The target is Licpodalin-4 1 from Amblyomma.

Target sequence: MKARGMFLLALSLSALSTAIGTEIGPDPYEEDCMHFSEQKIRDMVNINGPLYVKLRNYDTRTHYRCHSMENIQQMSENVYRYRLRALYTRNRTFTEHYINSTLWESGLHEEPNAANYTENNNNVTVKLMTKNDNNTCFVLVRYTTDNEKHCDLLMTRETVDSHIPESCGGVYLQHCTNYREFSVELWKKNCSSDINIYEQLPAC

Starting nanobody (VHH), numbered sequentially along the chain: EVQLVESGGGLVQPGRSLTLSCAASGFTVSNGYAGWYRQAPGKQRELVAAILLNISAYADSVKGRFTISRDNAKNSIYLQMNSLRPEDTALYYCAAFDESSGKLYWGQGTQVTVSS

Predicted structure:
């Protein structure tokens, strides 16, 4: 009787919360049709050169800095090979690994807005939340299995040391921060120098 | 000792202005994430305005009326509140992220009451 009562109460509360959480509500920013024109992920993958992570709102105590992602090869119509790098600050060495990113359309999008890839044997889905008209900044979002919103604000090599464009910065601050989550600045002033030194080293 | 101290709250008539101040000690707020939050009775705490590097963001309910700013020389964050309305009545909190500790710190709050 007690176990059945606890089960019914827990199930009832869980079912009600789940039903409320999954029923009618406004679409998230990355699925809001008013913003689809800023969510064309092909504009991001077509950038020549690396995109640098200026800010992110997760794993904020990391010992890595100067994160970058670079489309280095188009494998097929919707599949791109990306090189991911980051500086390990303790010994000032770069780590490097590769993913294949597959573009697709989520929700009601009529052009690709999302990408899937595998990293460390985990499937990851990321969506383009917004970009500016000049294609110099991008805000990516993904959700963990615990439904935590993880965002990355990316900037091009040419602009990452300049001010964050307000269209990307505004959306990031408004939708990727809250009173329990904050952001870490992953791009530091010395990152350009560190990357240039690393890129000048012999391949072997 | 890390501390955030809000000031500038009070009772004001609708349509008037207030400036809230948040003085930080024990860490530097320059360039980092900082924000103003508010909590009305019976409601959840909500973001009002945030600033990070050169960018600012505002809740829709306060856009065009409120302005967040930062004064690095005074190690302080401000919220200019213009055209105040009764629905702006709340306890206002300052929050600021300290990169060296990896923690978001909160002030004690300052009460703003807008009524005739």

All structures and effects described here are predictions from a structural model, and none has been verified by measurement.

## Mutant 1: I55P

If I55P is introduced, the predicted verdict for binding is severe impairment. In the starting design, I55 of the binder's CDR2 rests against target I164, G169 and L173. With proline, no reliable bound arrangement emerges. Proline restricts the backbone and removes its amide hydrogen, so it may distort the loop. The starting design remains the reference.

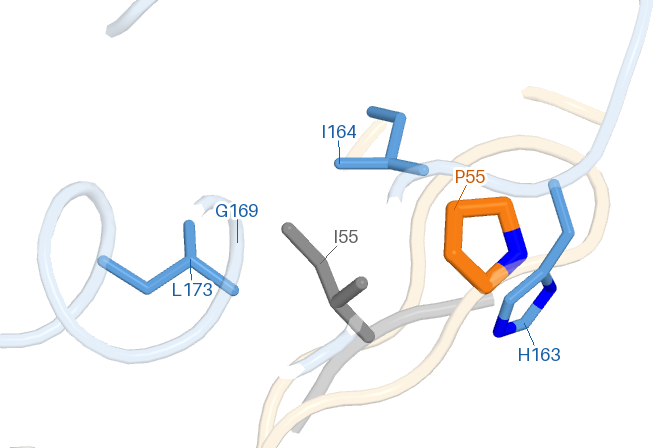
I55P beside target H163, I164, G169 and L173, with the old side chain gray, the new one orange and target residues blue. Each close-up shows one of several predicted models, with close polar atoms joined by dashes; the text goes by what most predictions agree on, which may be fewer bonds.

## Mutant 2: T28S+A57G

The binding outlook for T28S+A57G is likely positive. Position 28 in CDR1 has no lasting contact as either residue. In CDR2, A57 leans on target L173, whereas glycine only grazes G170, L173 and Q174, and binder D60 gains a hydrogen bond to target Q174. Losing the methyl group may let the binder settle against this helix, although neither substitution is tested alone. This mutant becomes the reference.

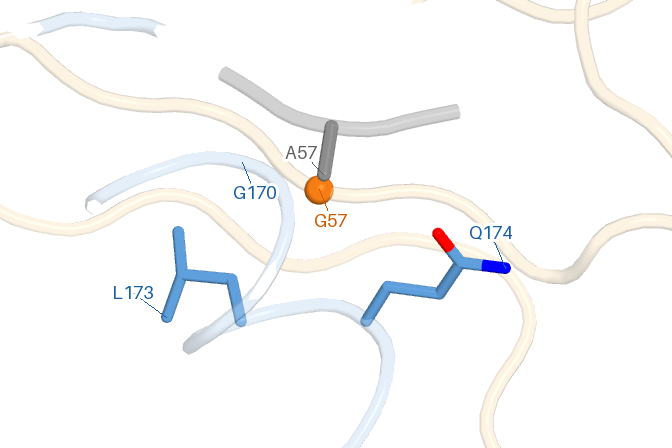
A57G beside target G170, L173 and Q174.

## Mutant 3: A59Y

Relative to the reference, predicted binding deteriorates with A59Y. The CDR2 alanine brushes target Q174, while tyrosine finds no stable partner, and framework W106 loses its contact with target Y179. The large ring may shift the binder without offering anything in return. A59 stays.

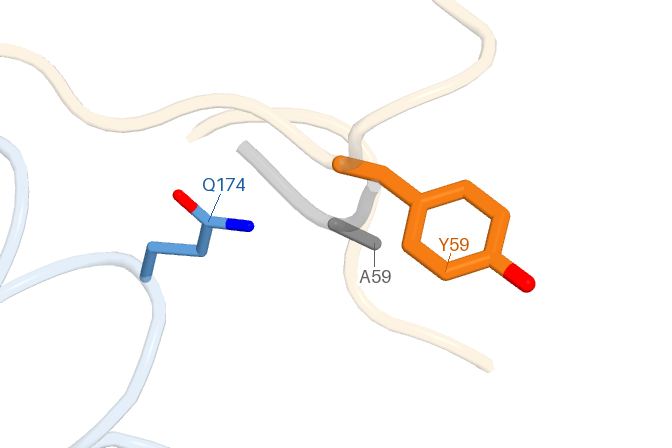
A59Y beside target Q174.

## Mutant 4: N54R+I55L+G57R

With N54R+I55L+G57R, the binder is expected to bind far less tightly. In the reference, N54 lies against target H163 and hydrogen-bonds to the backbone of I164, while binder I55 and G57 face the helix carrying target G169 and L173. The mutant has no dependable placement on the target. Two long, charged arginines may be hard to fit into this stretch of CDR2, but the three effects cannot be separated. None is kept.

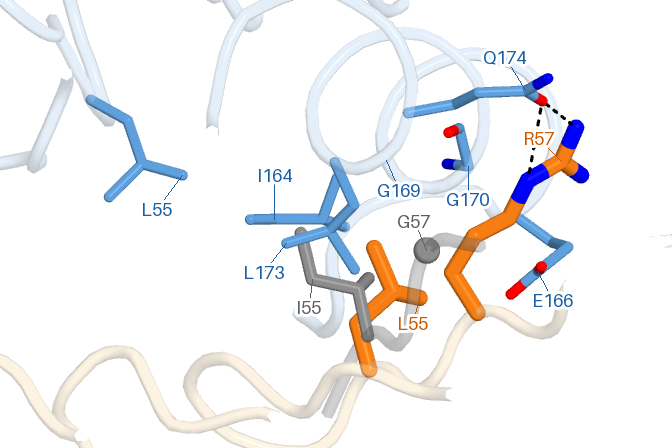
I55L and G57R with target L55, I164, E166, G169, G170, L173 and Q174.

## Mutant 5: I55A

Introduced into the binder, I55A improves the predicted affinity. Alanine keeps the contacts with target I164 and G169 and gives up L173. Binder N54 now also nestles against I164, and binder E99 is no longer close to the like charge of target E185. A smaller side chain may seat CDR2 better, without the backbone restriction of proline. The reference now carries A55.

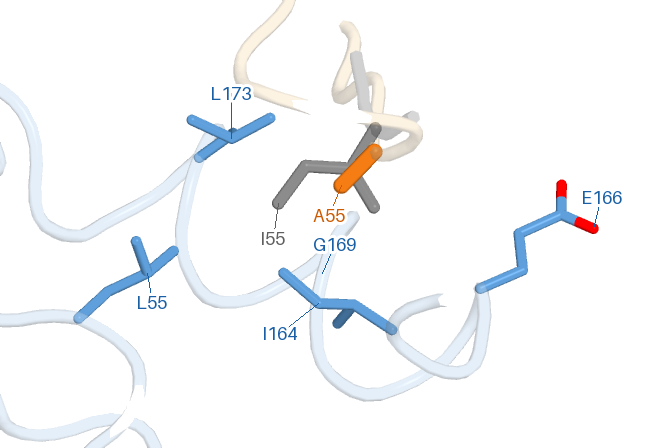
I55A among target L55, I164, E166, G169 and L173.

## Mutant 6: G102L

If G102L is introduced, the computed verdict is essentially no change in binding. G102 in CDR3 hardly reaches target R61, whereas leucine lies along it and adds a hydrogen bond through its own backbone. Binder L47 and L52 gain contacts with target T177 and S183, respectively, but binder Y33 loses target L173. The gains and the loss may offset each other, and the reference is unchanged.

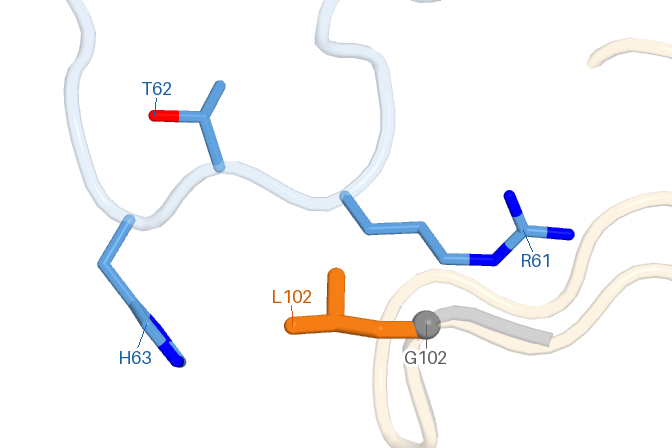
G102L near target R61, T62 and H63, with the old binder laid onto the new pose.

## Mutant 7: L52F

For L52F, the predicted binding outlook is neutral. L52 in CDR2 meets two target leucines, L55 and L173. Phenylalanine keeps both and extends to S183, V184 and E185. This hydrophobic patch seems to tolerate a ring, but touching more residues brings no clear benefit. The reference keeps L52.

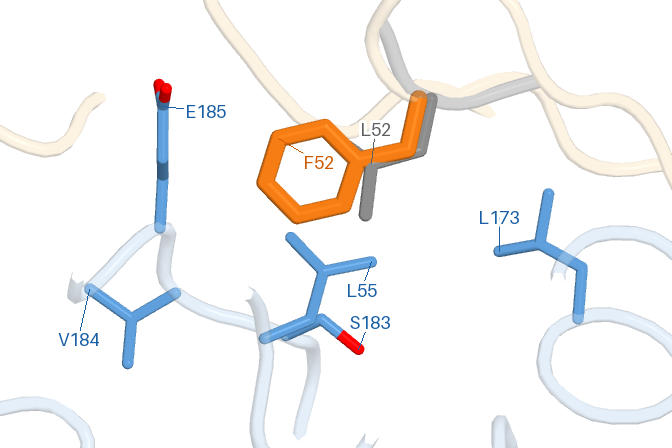
L52F against target L55, L173, S183, V184 and E185.

## Mutant 8: L53W

Compared with the reference, modelled binding deteriorates sharply with L53W. L53 in CDR2 sits against target E185, and with tryptophan there the complex cannot be placed with confidence. The indole may be too bulky for this spot, though there are no new contacts to confirm it. L53 stays.

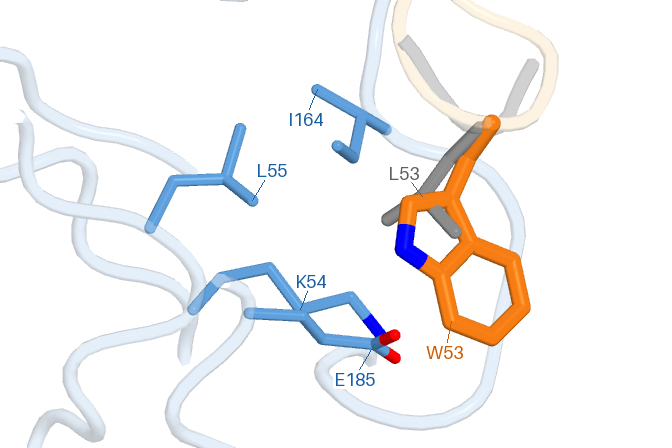
L53W laid onto the reference pose, near target K54, L55, I164 and E185.

## Mutant 9: V29I+L52A+A55I

With V29I+L52A+A55I, the binder is expected to hold the target much more weakly. Position 29 in CDR1 has no steady contact before or after. Alanine at 52 loses target L55 and only skims L173, while isoleucine at binder position 55 regains L173. Stripping the hydrophobic contact at 52 is a plausible cause, but this mutant also reverses the favorable I55A, so the cost may be shared. The reference stands.

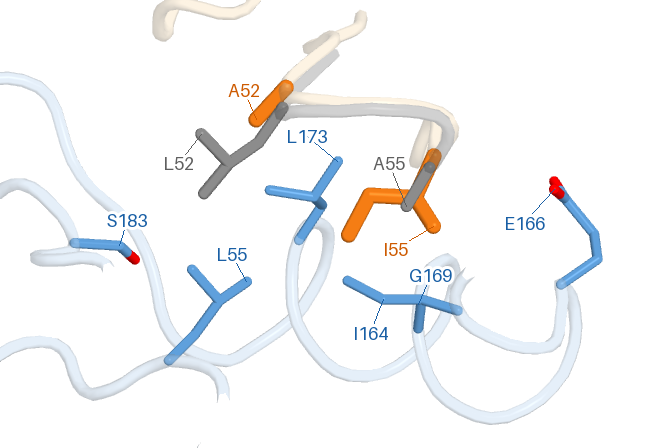
A55I and L52A with target L55, I164, E166, G169, L173 and S183.

## Mutant 10: Y33F+L53F+G102D

Introduced together, Y33F+L53F+G102D give a predicted affinity that is badly compromised. In the reference, Y33 of CDR1 contacts target L173, T177 and F182, binder L53 meets target E185, and binder G102 lies at the edge of target R61. The mutant yields no trustworthy complex. An aromatic ring at 53 echoes L53W, but the lost hydroxyl at 33 or the new charge at 102 could also matter. All three are dropped.

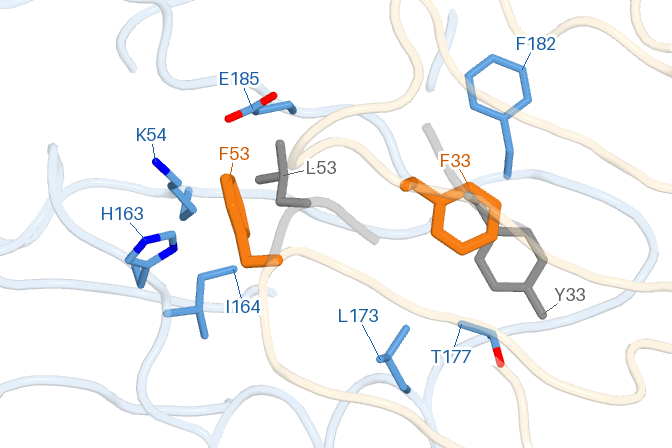
L53F and Y33F with target K54, H163, I164, L173, T177, F182 and E185.

## Mutant 11: L52P

If L52P is introduced, the prediction is a large loss of binding. Leucine bridges target L55 and L173, whereas the proline mutant has no well-defined position on the target. Proline probably lacks the reach to cover this patch and may also bend the start of CDR2. It is not carried forward.

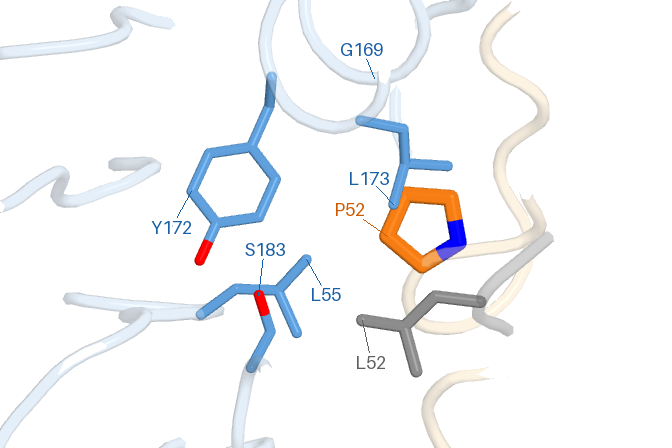
L52P laid onto the reference pose, near target L55, G169, Y172, L173 and S183.

## Mutant 12: S56T+F97L+G102L

The computed binding outlook for S56T+F97L+G102L is positive. In CDR2, T56 makes the same glancing contacts as serine with target G169, G170 and L173. In CDR3, L97 retains phenylalanine's contact with target F182, and L102 rests on target R61, which glycine scarcely reaches. The backbone of binder S101 gains a hydrogen bond to R61, and binder L52 picks up target S183.

Leucine can suit the nonpolar stem of an arginine, yet G102L alone is neutral, so the gain presumably depends on the other substitutions or on the combination. All three enter the reference.

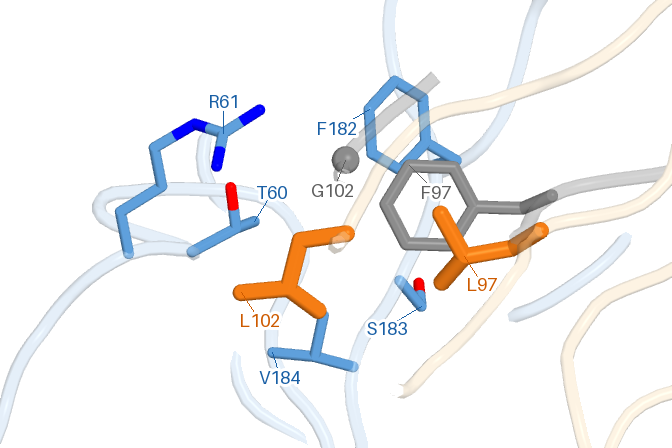
F97L and G102L with target T60, R61, F182, S183 and V184.

## Mutant 13: N54T

Relative to the reference, predicted binding falls steeply with N54T. Threonine stays against target H163 and hydrogen-bonds to it, but loses asparagine's contact with I164 and the bond to its backbone. The newly gained links from binder L52 to target S183 and from binder S101 to target R61 also disappear. The asparagine amide seems to anchor CDR2 in a way that a shorter polar side chain cannot. N54 stays.

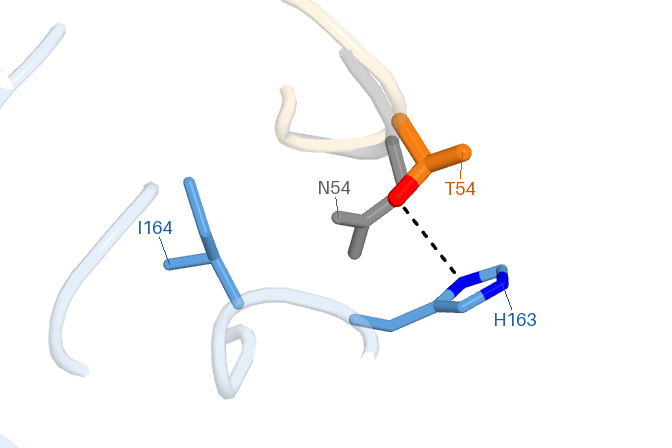
N54T beside target H163 and I164.

## Mutant 14: L52I

With L52I, the binder is expected to bind more tightly. Isoleucine keeps target L55, L173 and S183 and adds V184. Framework L47 gains target T177, while binder Y33 lets go of L173. Since phenylalanine also reaches V184 without benefit in an earlier reference, the advantage may lie in how the beta-branched shape fits. This mutant becomes the reference.

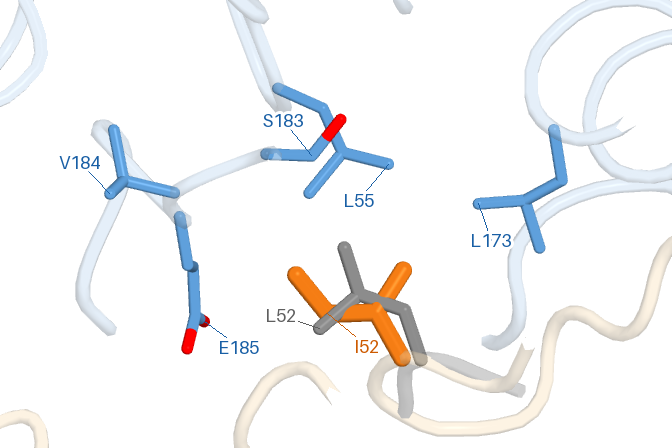
L52I against target L55, L173, S183, V184 and E185.

## Mutant 15: N54F

Placed in the binder, N54F lowers the predicted affinity. The ring still touches target H163 but loses I164, including the backbone hydrogen bond, and binder A55 parts from target G169. As with threonine, keeping H163 is not enough, which suggests that the grip on I164 is what matters. The reference keeps N54.

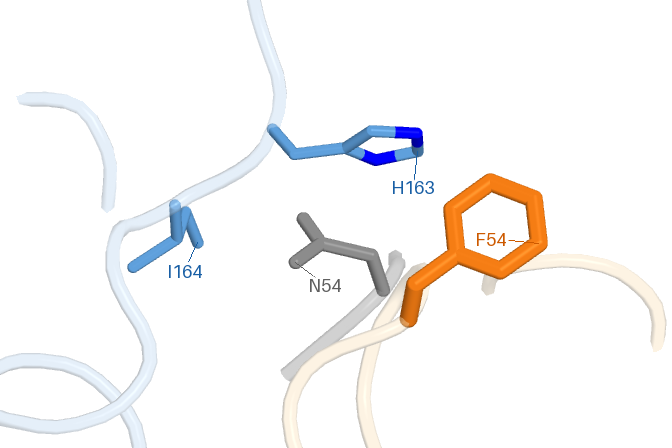
N54F beside target H163 and I164.

## The final design

The best design is mutant 14, which carries T28S+L52I+I55A+S56T+A57G+F97L+G102L and is predicted to bind far better than the starting nanobody.

Final sequence: EVQLVESGGGLVQPGRSLTLSCAASGFSVSNGYAGWYRQAPGKQRELVAAIILNATGYADSVKGRFTISRDNAKNSIYLQMNSLRPEDTALYYCAALDESSLKLYWGQGTQVTVSS

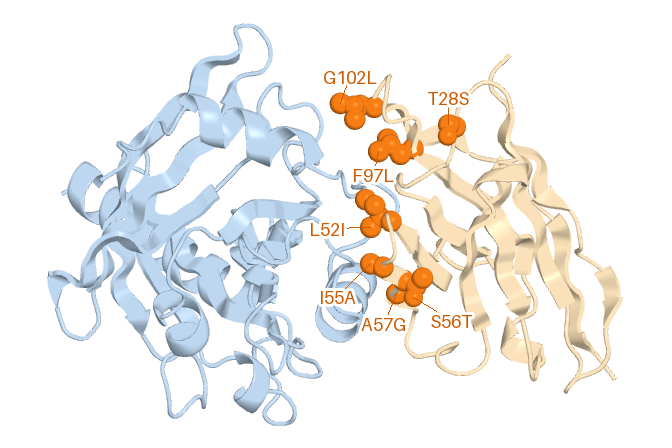
The final complex, with the target pale blue, the binder pale orange and side chains that differ from the start as orange spheres.

## What the target wants

The predictions favor a closely fitted CDR2. Position 52 needs a substantial hydrophobic side chain, best of those tried isoleucine, over target L55, L173, S183 and V184. Leucine suits binder position 53, beside target E185, and asparagine at 54 supplies the hydrogen bond to the backbone of target I164. Small residues are favored facing the target helix from G169 to Q174: alanine at 55 and probably glycine at 57.

Around this core, the modelled interface relies on aromatic and aliphatic side chains. Binder Y33, L97 and L104 surround target F182, binder Y37 and W106 meet target Y179, and binder L47 and A50 cover target T177 and L173. Hydrogen bonds run from binder D60 and K63 to target Q174, and from the backbone of binder S101 and L102 to target R61. Binder E99 forms a salt bridge with target K188, although in the final design it again lies near the like charge of E185.

The predictions argue against proline at binder positions 52 or 55, tryptophan at 53, tyrosine at 59, and threonine or phenylalanine at 54. Alanine at 52, phenylalanine at 53 and arginine at 54 or 57 are also suspect, though they appear only alongside other substitutions. On this surface, a side chain's fit seems to count for more than its size or reach.